# Mutating an antibody Fv against a RelE/ParE family toxin

The target was a type II toxin-antitoxin system RelE/ParE family toxin from Saprospirales.

Target sequence: MALRLEWTERAIIHLEELLNYWEDRNASKTYSLKLYSWIQTALKLLSYYPKSGRKTDNKRLFKKTVKDYFIYYTFDTNTLTIIAIIDIRRDPEYLKKFENIKIRH

Starting Fv, numbered sequentially along each chain: VH: QVQLVQSGAEVKKPGASVKVSCKASGYISDDDFFSWVRQAPGQGLEWMGWISLDGSITNYAQKLQGRVTMTTDTSTSTAYMELRSLRSDDTAVYYCARGDANNPLYSDLWGRGTLVTVSS VL: DIQMTQSPSSVSASVGDRVTITCRASQGIINWLAWYQQKPGKAPKLLIYAAFILQSGVPSRFSGSGSGTDFTLTISSLQPEDFATYYCQQGDDLPFTFGGGTKVEIK

Backbone model:
């Protein structure tokens, strides 16, 4: 059975910001609608297969790649919670903030 | 471009098994899904199940549970579908189809199909 | 299992006509719906996903609409290459299921 999806306020803001970024950059909703659909599709699959994402060094935090973004999430027996949506191309120190991992030398 | 190349037509007797292969002729992601969809002569499309290329996710249609096995070989980017205990109503064209890792619920790339005929 | 009911089962139309095909799901599927085109002897081809998003390379005369249980594929001006059978597919719940198909024929 699919897990129930829940969103943190941070993740909602991240989603709005990334969609607005592409709408503004392209002066069109064409790409933002596709990206939204791809994100929703990934979340739907994660609700069936929550362990299919990659585990981070933070013990309960997982991540899934959709185009240029990591979707960070946690889950329990009933619920999958979307924690953040962050551009993959951010520098390693920024990503470390959400994964709680050390930068390698 | 990526093409899905399926194995050739098969003629089988009732009770036998068939294994159809589907090889991607270009790059596909380990997170892509292969779906198997069959179409009996003059009939519509029937989803049989799917498997991710890395093999970590599989699901079969309940109707086929116990008779079907889907596997992959990541080194050759090949998907396989085996259907056992064949019956005459398993006669169909068997398609493999790819769902892109970003959009896997829908099949954006299809093989040409493999005719499997089950007759005595 | 979610049943997908297409109507009509066939439609006769002329080049230039507007053609509308409908698909109804036995329960709400939000917008988890695709449309495929299939020509005789050929594999299906994805036209529309997420109810309304046009697949890359598909002509803009194709459009999709609807949400919940009722969905529509529209061809705004039918072309000779559009004579084919059209299938909807839900992607909301496993097993994924297809409609029975709608054959678009030359009048």
């Amino acid at each position: 059975m699919a897990l129930r999806l829940e969103w943190t306020e941070r993740a909602i803001i991240h989603l709005e910001e990334l969609l607005n970024y592409w709408e503004d950059r392209n002066a069109s909703k064409t790409y933002s609608l596709k990206l939204y659909s791809w994100i929703q599709t990934a979340l739907k699959l994660l609700s069936y297969y929550p362990k299919s994402g990659r585990k981070t060094d933070n013990k309960r935090l997982f991540k899934k790649t959709v185009k240029d973004y990591f979707i960070y999430y946690t889950f329990d027996t009933n619920t999958l919670t979307i924690i953040a949506i962050i551009d993959i191309r951010r520098d390693p120190e920024y990503l470390k903030k959400f994964e709680n991992i050390k930068i390698r030398h | 471009q990526v093409q899905l190349v399926q194995s050739g037509a098969e003629v089988k007797k009732p009770g036998a098994s068939v294994k159809v292969s589907c090889k991607a002729s270009g790059y596909i992601s380990d997170d892509d899904f292969f779906s198997w969809v069959r179409q009996a002569p003059g009939q519509g499309l029937e989803w049989m199940g799917w498997i991710s290329l890395d093999g970590s996710i599989t699901n079969y249609a309940q109707k086929l549970q116990g008779r079907v096995t889907m596997t992959t070989d990541t080194s050759t980017s090949t998907a396989y579908m085996e259907l056992r205990s064949l019956r005459s109503d398993d006669t169909a064209v068997y398609y493999c189809a790819r769902g892109d890792a970003n959009n896997p619920l829908y099949s954006d790339l299809w093989g040409r199909g493999t005719l499997v005929t089950v007759s005595s | 299992d979610i049943q997908m009911t297409q109507s009509p089962s066939s439609v006769s139309a002329s080049v230039g006509d507007r053609v509308t095909i409908t698909c109804r799901a036995s329960q709400g599927i939000i917008n988890w719906l695709a449309w495929y085109q299939q020509k005789p002897g050929k594999a299906p081809k994805l036209l529309i996903y997420a109810a309304f998003i046009l697949q890359s390379g598909v002509p803009s005369r194709f459009s999709g609409s609807g949400s919940g249980t009722d969905f529509t594929l529209t061809i705004s001006s039918l072309q000779p290459e559009d004579f084919a059978t059209y299938y909807c597919q839900q992607g909301d719940d496993l097993p994924f299921t297809f409609g029975g198909g709608t054959k678009v024929e030359i009048k």

All structures and binding effects here are model predictions, and experiments might show something different.

## VH Asn102Asp and VL Tyr49Lys

The first step put aspartate in place of VH Asn102 in CDR-H3 and lysine in place of framework residue VL Tyr49. The pair was predicted to destabilize the complex severely. The asparagine had touched target Trp38 and Lys67, hydrogen-bonding to the latter's backbone, while the tyrosine had hydrogen-bonded to Trp38. The mutant could not be placed reliably, so we kept the starting design as the current lead.

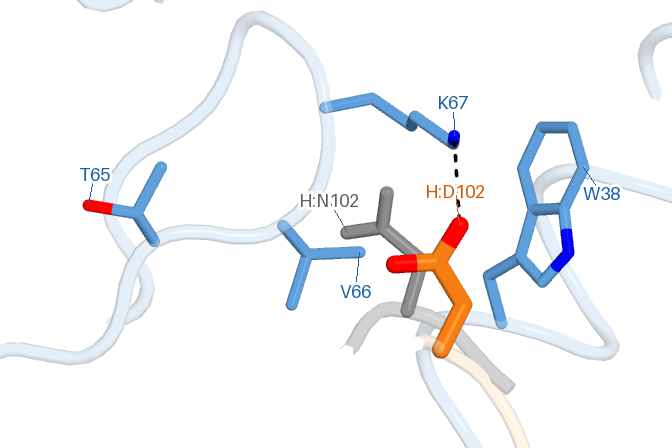
Aspartate in place of VH Asn102 near target Trp38 and Lys67, with the old side chain gray, the new orange and target residues blue. Each close-up shows one of several predicted models, with close polar atoms joined by dashes; only those that persist from model to model count as bonds in the text.

## VL Tyr49Pro and Leu94Glu

Next came proline in place of VL Tyr49 and glutamate in place of VL Leu94 in CDR-L3. These were predicted to be very harmful. Proline lost the hydrogen bond to target Trp38, while glutamate traded packing on target Tyr48 for a hydrogen bond to target Tyr49. Both steps so far had removed the framework tyrosine, hinting that it mattered.

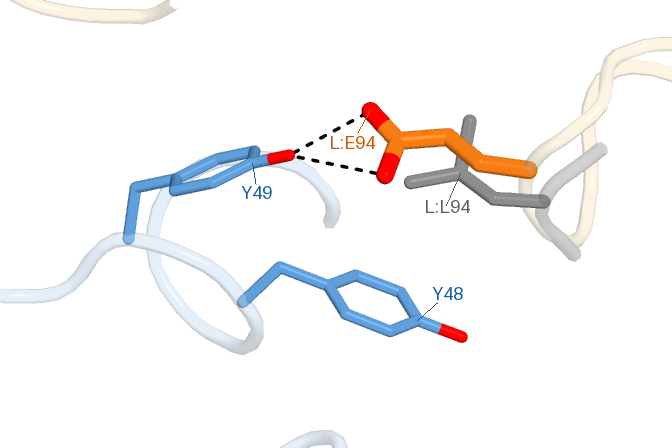
Glutamate in place of VL Leu94, beside target Tyr48 and Tyr49.

## VH Pro104Gln and VL Asp93Ser

Glutamine in place of VH Pro104, with serine in place of VL Asp93, was predicted to stabilize the complex. Glutamine kept proline's contact with target Leu45 but left Thr41, and serine gave up a hydrogen bond to target Tyr48. Some packing elsewhere disappeared too, but VH Asp31 gained a salt bridge to target Lys64, which may have outweighed the losses. Both mutations entered the current lead.

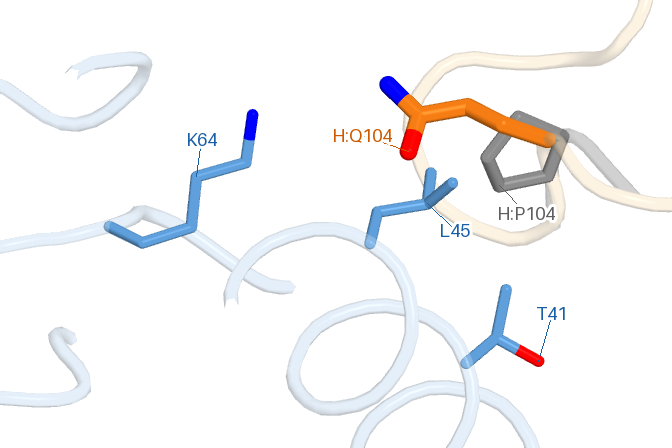
Glutamine in place of VH Pro104, with target Thr41, Leu45 and Lys64.

## VL Trp32Glu and Ser93Arg

We then had glutamate in place of VL Trp32 in CDR-L1 and arginine in place of VL Ser93. The predicted harm was large. Tryptophan had lain against target Gln40, Thr41 and Lys44, whereas glutamate only grazed Gln40 and Lys44. Arginine, like serine, hardly reached target Tyr48. Losing the broad aromatic surface was the likelier cause, despite a new backbone hydrogen bond from VL Leu94 to Tyr48.

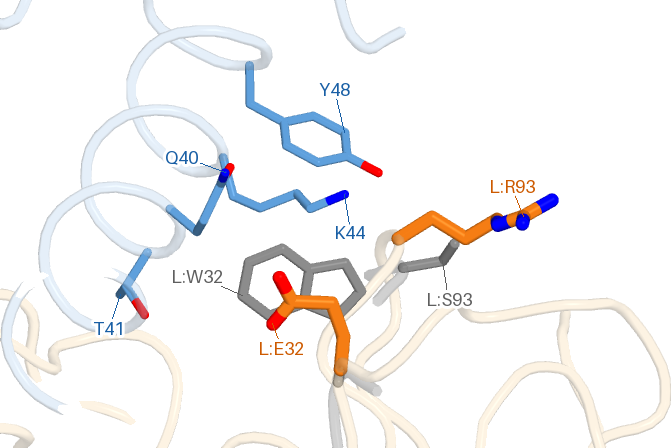
Glutamate in place of VL Trp32 and arginine in place of VL Ser93, with target Gln40, Thr41, Lys44 and Tyr48.

## VH Ala101Gly

Glycine in place of VH Ala101 was predicted to be harmless. Neither residue made lasting contact with the target, although neighboring VH Asn102 lost its hydrogen bond to the backbone of target Lys67. The current lead kept alanine.

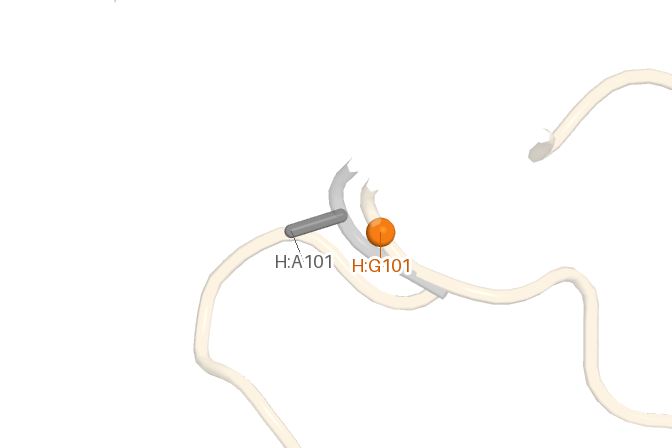
Glycine in place of VH Ala101, with no target residue near enough to draw.

## VH Ile57Val and VL Gly91Arg

With valine in place of VH Ile57 in CDR-H2 and arginine in place of VL Gly91, the prediction was a less stable complex. Valine still rested on target Tyr49, and arginine, like glycine, only brushed target Lys44. VH Asp31 and Phe33 gained packing, but VH Leu105 came off target Leu45. A bulky positive side chain near a lysine may have been unwelcome.

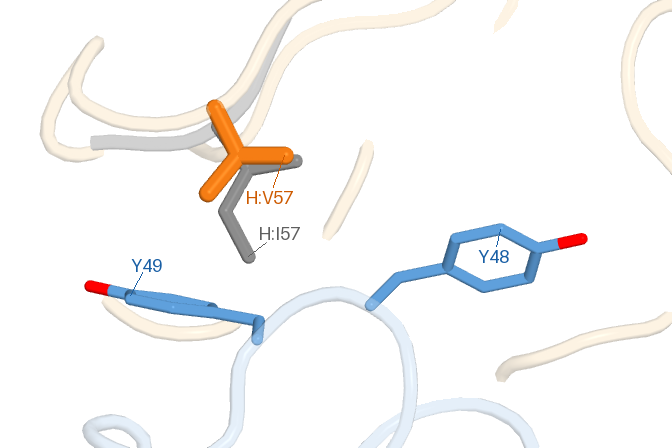
Valine in place of VH Ile57 near target Tyr48 and Tyr49, with the old binder overlaid on the new pose.

## VH Thr58Ile and VL Ile30Ser

Isoleucine in place of VH Thr58 and serine in place of VL Ile30 were together predicted to be helpful. Threonine had only skimmed target Tyr49, and neither new residue touched the target consistently. However, VH Asn59 now hydrogen-bonded to that tyrosine, so the benefit may have been indirect. We carried both forward.

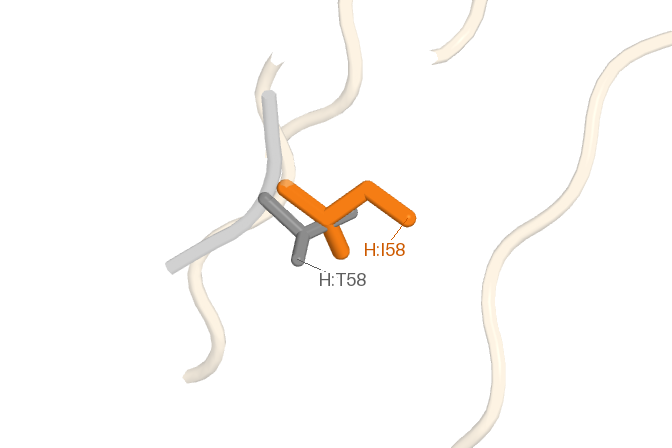
Isoleucine in place of VH Thr58, with no target residue within drawing range.

## VL Gly91Val

On its own, valine in place of VL Gly91 was predicted to stabilize the complex. It scarcely met target Lys44, and VH Asn102 lost its packing on target Trp38, so the contacts did not explain the gain. Perhaps a compact, branched side chain steadied CDR-L3 without arginine's length and charge. Valine joined the current lead.

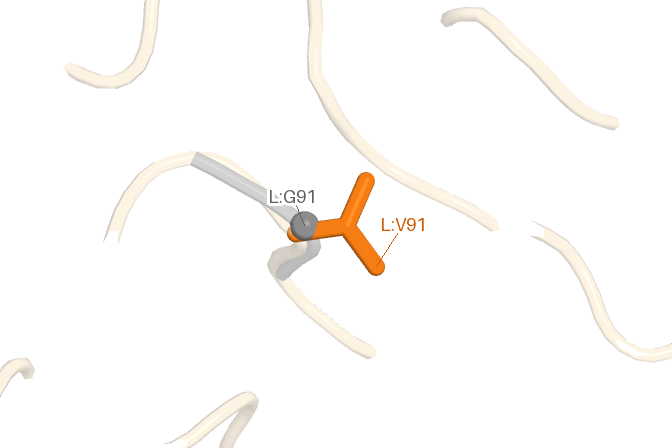
Valine in place of VL Gly91, with no target residue close enough to show.

## VH Asp31Gln and Asn59Leu

This step put glutamine in place of VH Asp31 in CDR-H1 and leucine in place of VH Asn59, a combination predicted to be harmful. Neutral glutamine lost the salt bridge to target Lys64, and leucine's side chain could not hydrogen-bond to target Tyr49. Either loss could have been responsible.

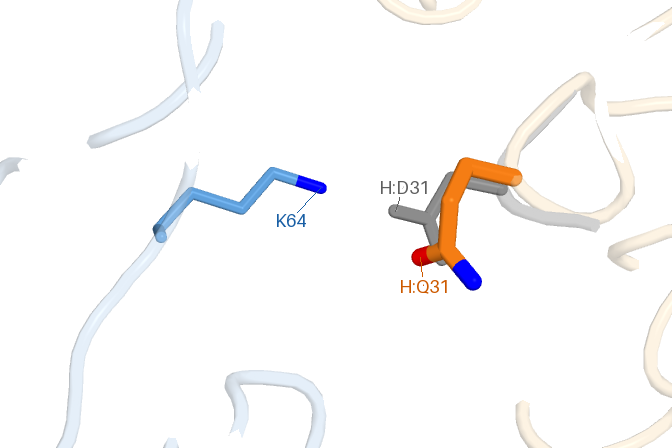
Glutamine in place of VH Asp31, near target Lys64.

## VH Asp31Glu and VL Asp92Glu

Glutamate in place of both VH Asp31 and VL Asp92 left predicted stability about the same. The salt bridges to target Lys64 and Lys44, respectively, survived, as did the backbone hydrogen bond from VL position 92 to Lys44. Charge apparently mattered more than length. The aspartates stayed.

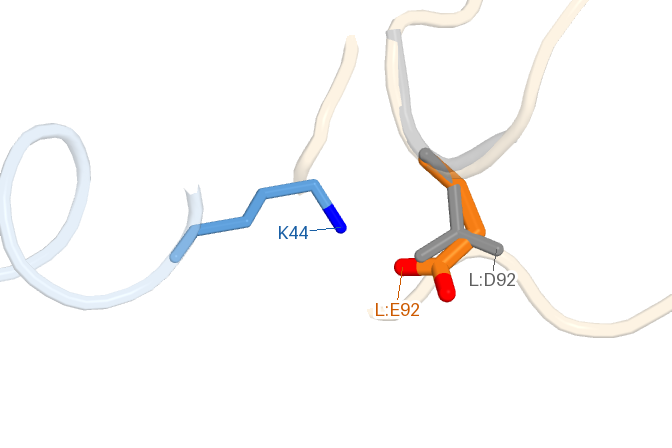
Glutamate in place of VL Asp92, beside target Lys44.

## VL Ser56Ala

Alanine in place of VL Ser56 in CDR-L2 was predicted to be neutral. Serine had been at the fringe of target Lys34, so losing that faint contact seemed to cost little. The current lead was unchanged.

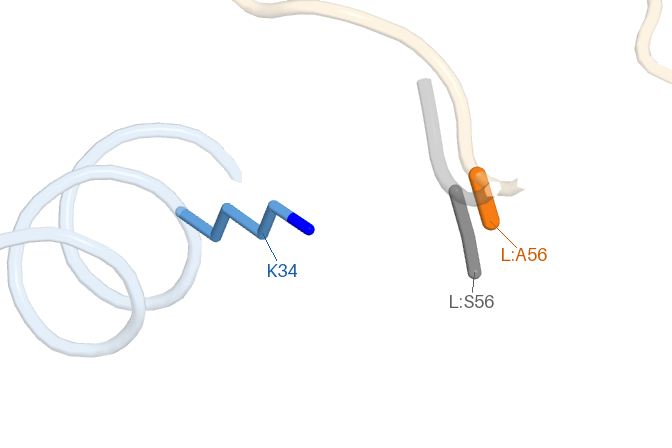
Alanine in place of VL Ser56, near target Lys34.

## VH Asn102Asp and VL Tyr49Met

Aspartate in place of VH Asn102 returned, now with methionine in place of VL Tyr49, and the pair was predicted to destabilize the complex. Aspartate kept asparagine's contacts with target Lys67 and added a salt bridge, while VL Ser56 gained a hydrogen bond to target Lys34. Methionine lay against target Trp38, as tyrosine had, but lost the hydrogen bond. Suspicion again fell on removing the tyrosine, though that was never tested alone.

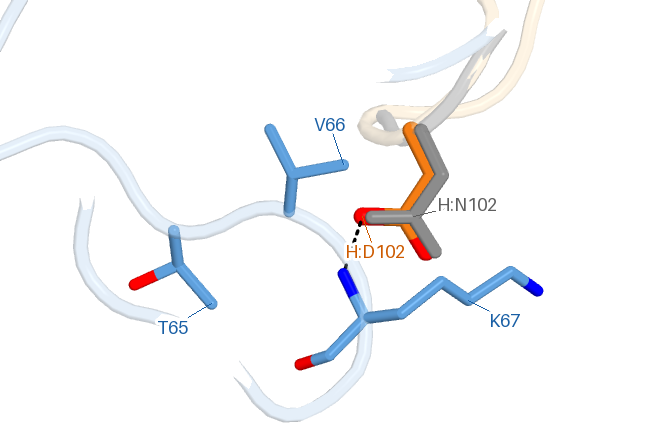
Aspartate in place of VH Asn102, with target Thr65, Val66 and Lys67.

## VH Leu105Pro

Proline in place of VH Leu105 was predicted to be harmful. Leucine had spanned target Thr41, Lys44 and Leu45, while proline reached only Thr41. New packing by VH Phe33 and Asn102 did not compensate, suggesting that this helical patch needed leucine's nonpolar reach.

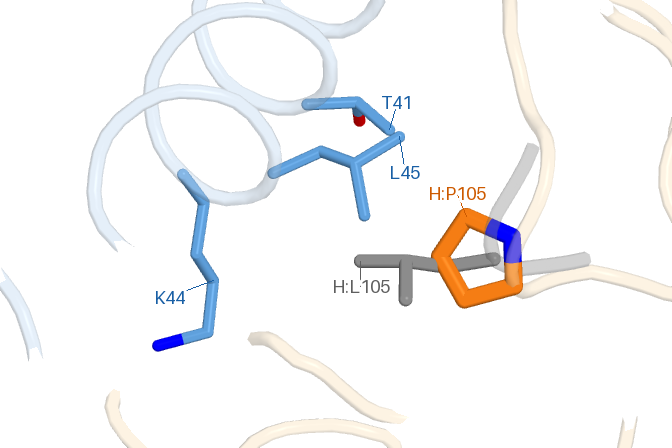
Proline in place of VH Leu105, with target Thr41, Lys44 and Leu45.

## VH Ile57Thr and VL Ala50Pro

Threonine in place of VH Ile57, with proline in place of VL Ala50, was predicted to destabilize the complex greatly. The contacts offered no explanation: threonine still sat on target Tyr49, and proline, like alanine, just grazed target Ser37. Proline might have strained the backbone beside VL Tyr49, or threonine might have been too polar.

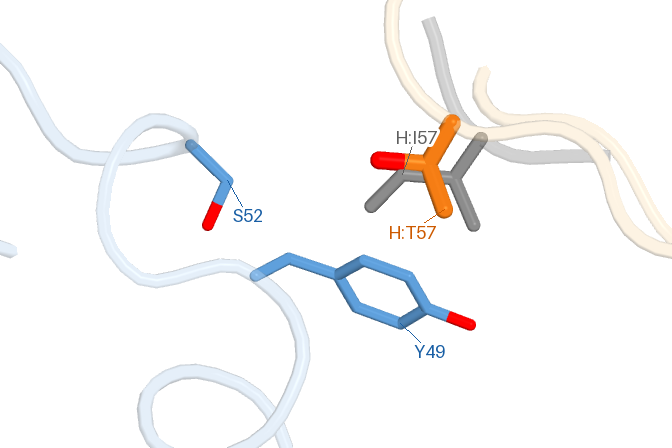
Threonine in place of VH Ile57, near target Tyr49 and Ser52.

## VH Tyr106Leu and VL Phe52Gln

For leucine in place of VH Tyr106 and glutamine in place of VL Phe52, the predicted effect was very harmful. Only marginal contacts, with target Thr41 and Leu33 respectively, were lost, seemingly too little to account for it. Either ring may have supported the binding loops.

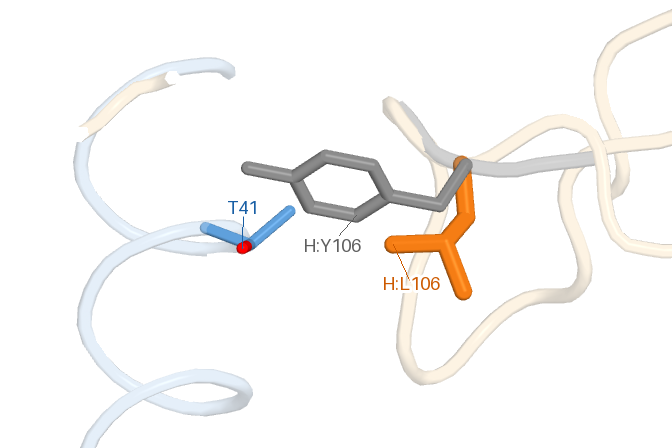
Leucine in place of VH Tyr106, near target Thr41.

## What the predictions favored

The best design emerged from the step with valine in place of VL Gly91, and it also carried VH Ile58 and Gln104 and VL Ser30 and Ser93. Its confidently modelled complex was predicted to be far more stable than the starting one.

Final Fv: VH: QVQLVQSGAEVKKPGASVKVSCKASGYISDDDFFSWVRQAPGQGLEWMGWISLDGSIINYAQKLQGRVTMTTDTSTSTAYMELRSLRSDDTAVYYCARGDANNQLYSDLWGRGTLVTVSS VL: DIQMTQSPSSVSASVGDRVTITCRASQGISNWLAWYQQKPGKAPKLLIYAAFILQSGVPSRFSGSGSGTDFTLTISSLQPEDFATYYCQQVDSLPFTFGGGTKVEIK

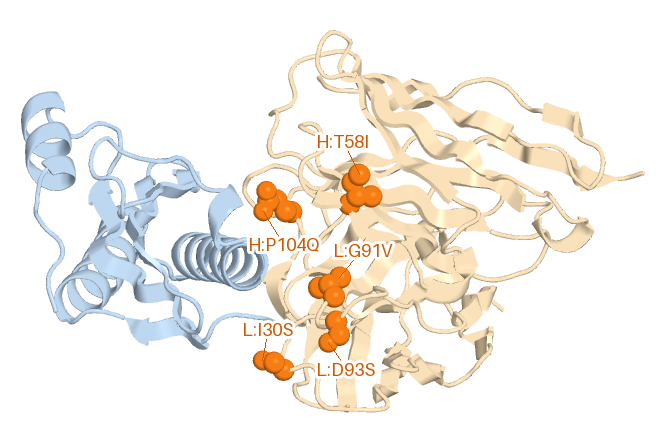
The final complex, with the target pale blue, the binder pale orange and side chains that differ from the start as orange spheres.

The predictions favored large nonpolar side chains along the target's helix: leucine at VH 105 across Thr41, Lys44 and Leu45, and tryptophan at VL 32 over Gln40, Thr41 and Lys44. VH Trp50 and Gln104 also covered Leu45, and VL Ile53 met Lys34. Target Trp38, touched by VH Asn103, seemed best served by tyrosine at VL 49, which could both pack and hydrogen-bond.

Around that core, the models favored aspartate or glutamate at VH 31 and VL 92, facing target Lys64 and Lys44, and valine over glycine at VL 91. VH Ile57 and Asn59 offered target Tyr49 packing and a hydrogen bond, while VH Asn102 held the backbone of target Lys67.

The clearest thing to avoid was proline at VH 105. Paired mutations also argued, less directly, against prolines at VL 49 and 50, arginine at VL 91, and removing the aromatic rings at VL 32, 49 and 52 or VH 106, even where they hardly touched the target.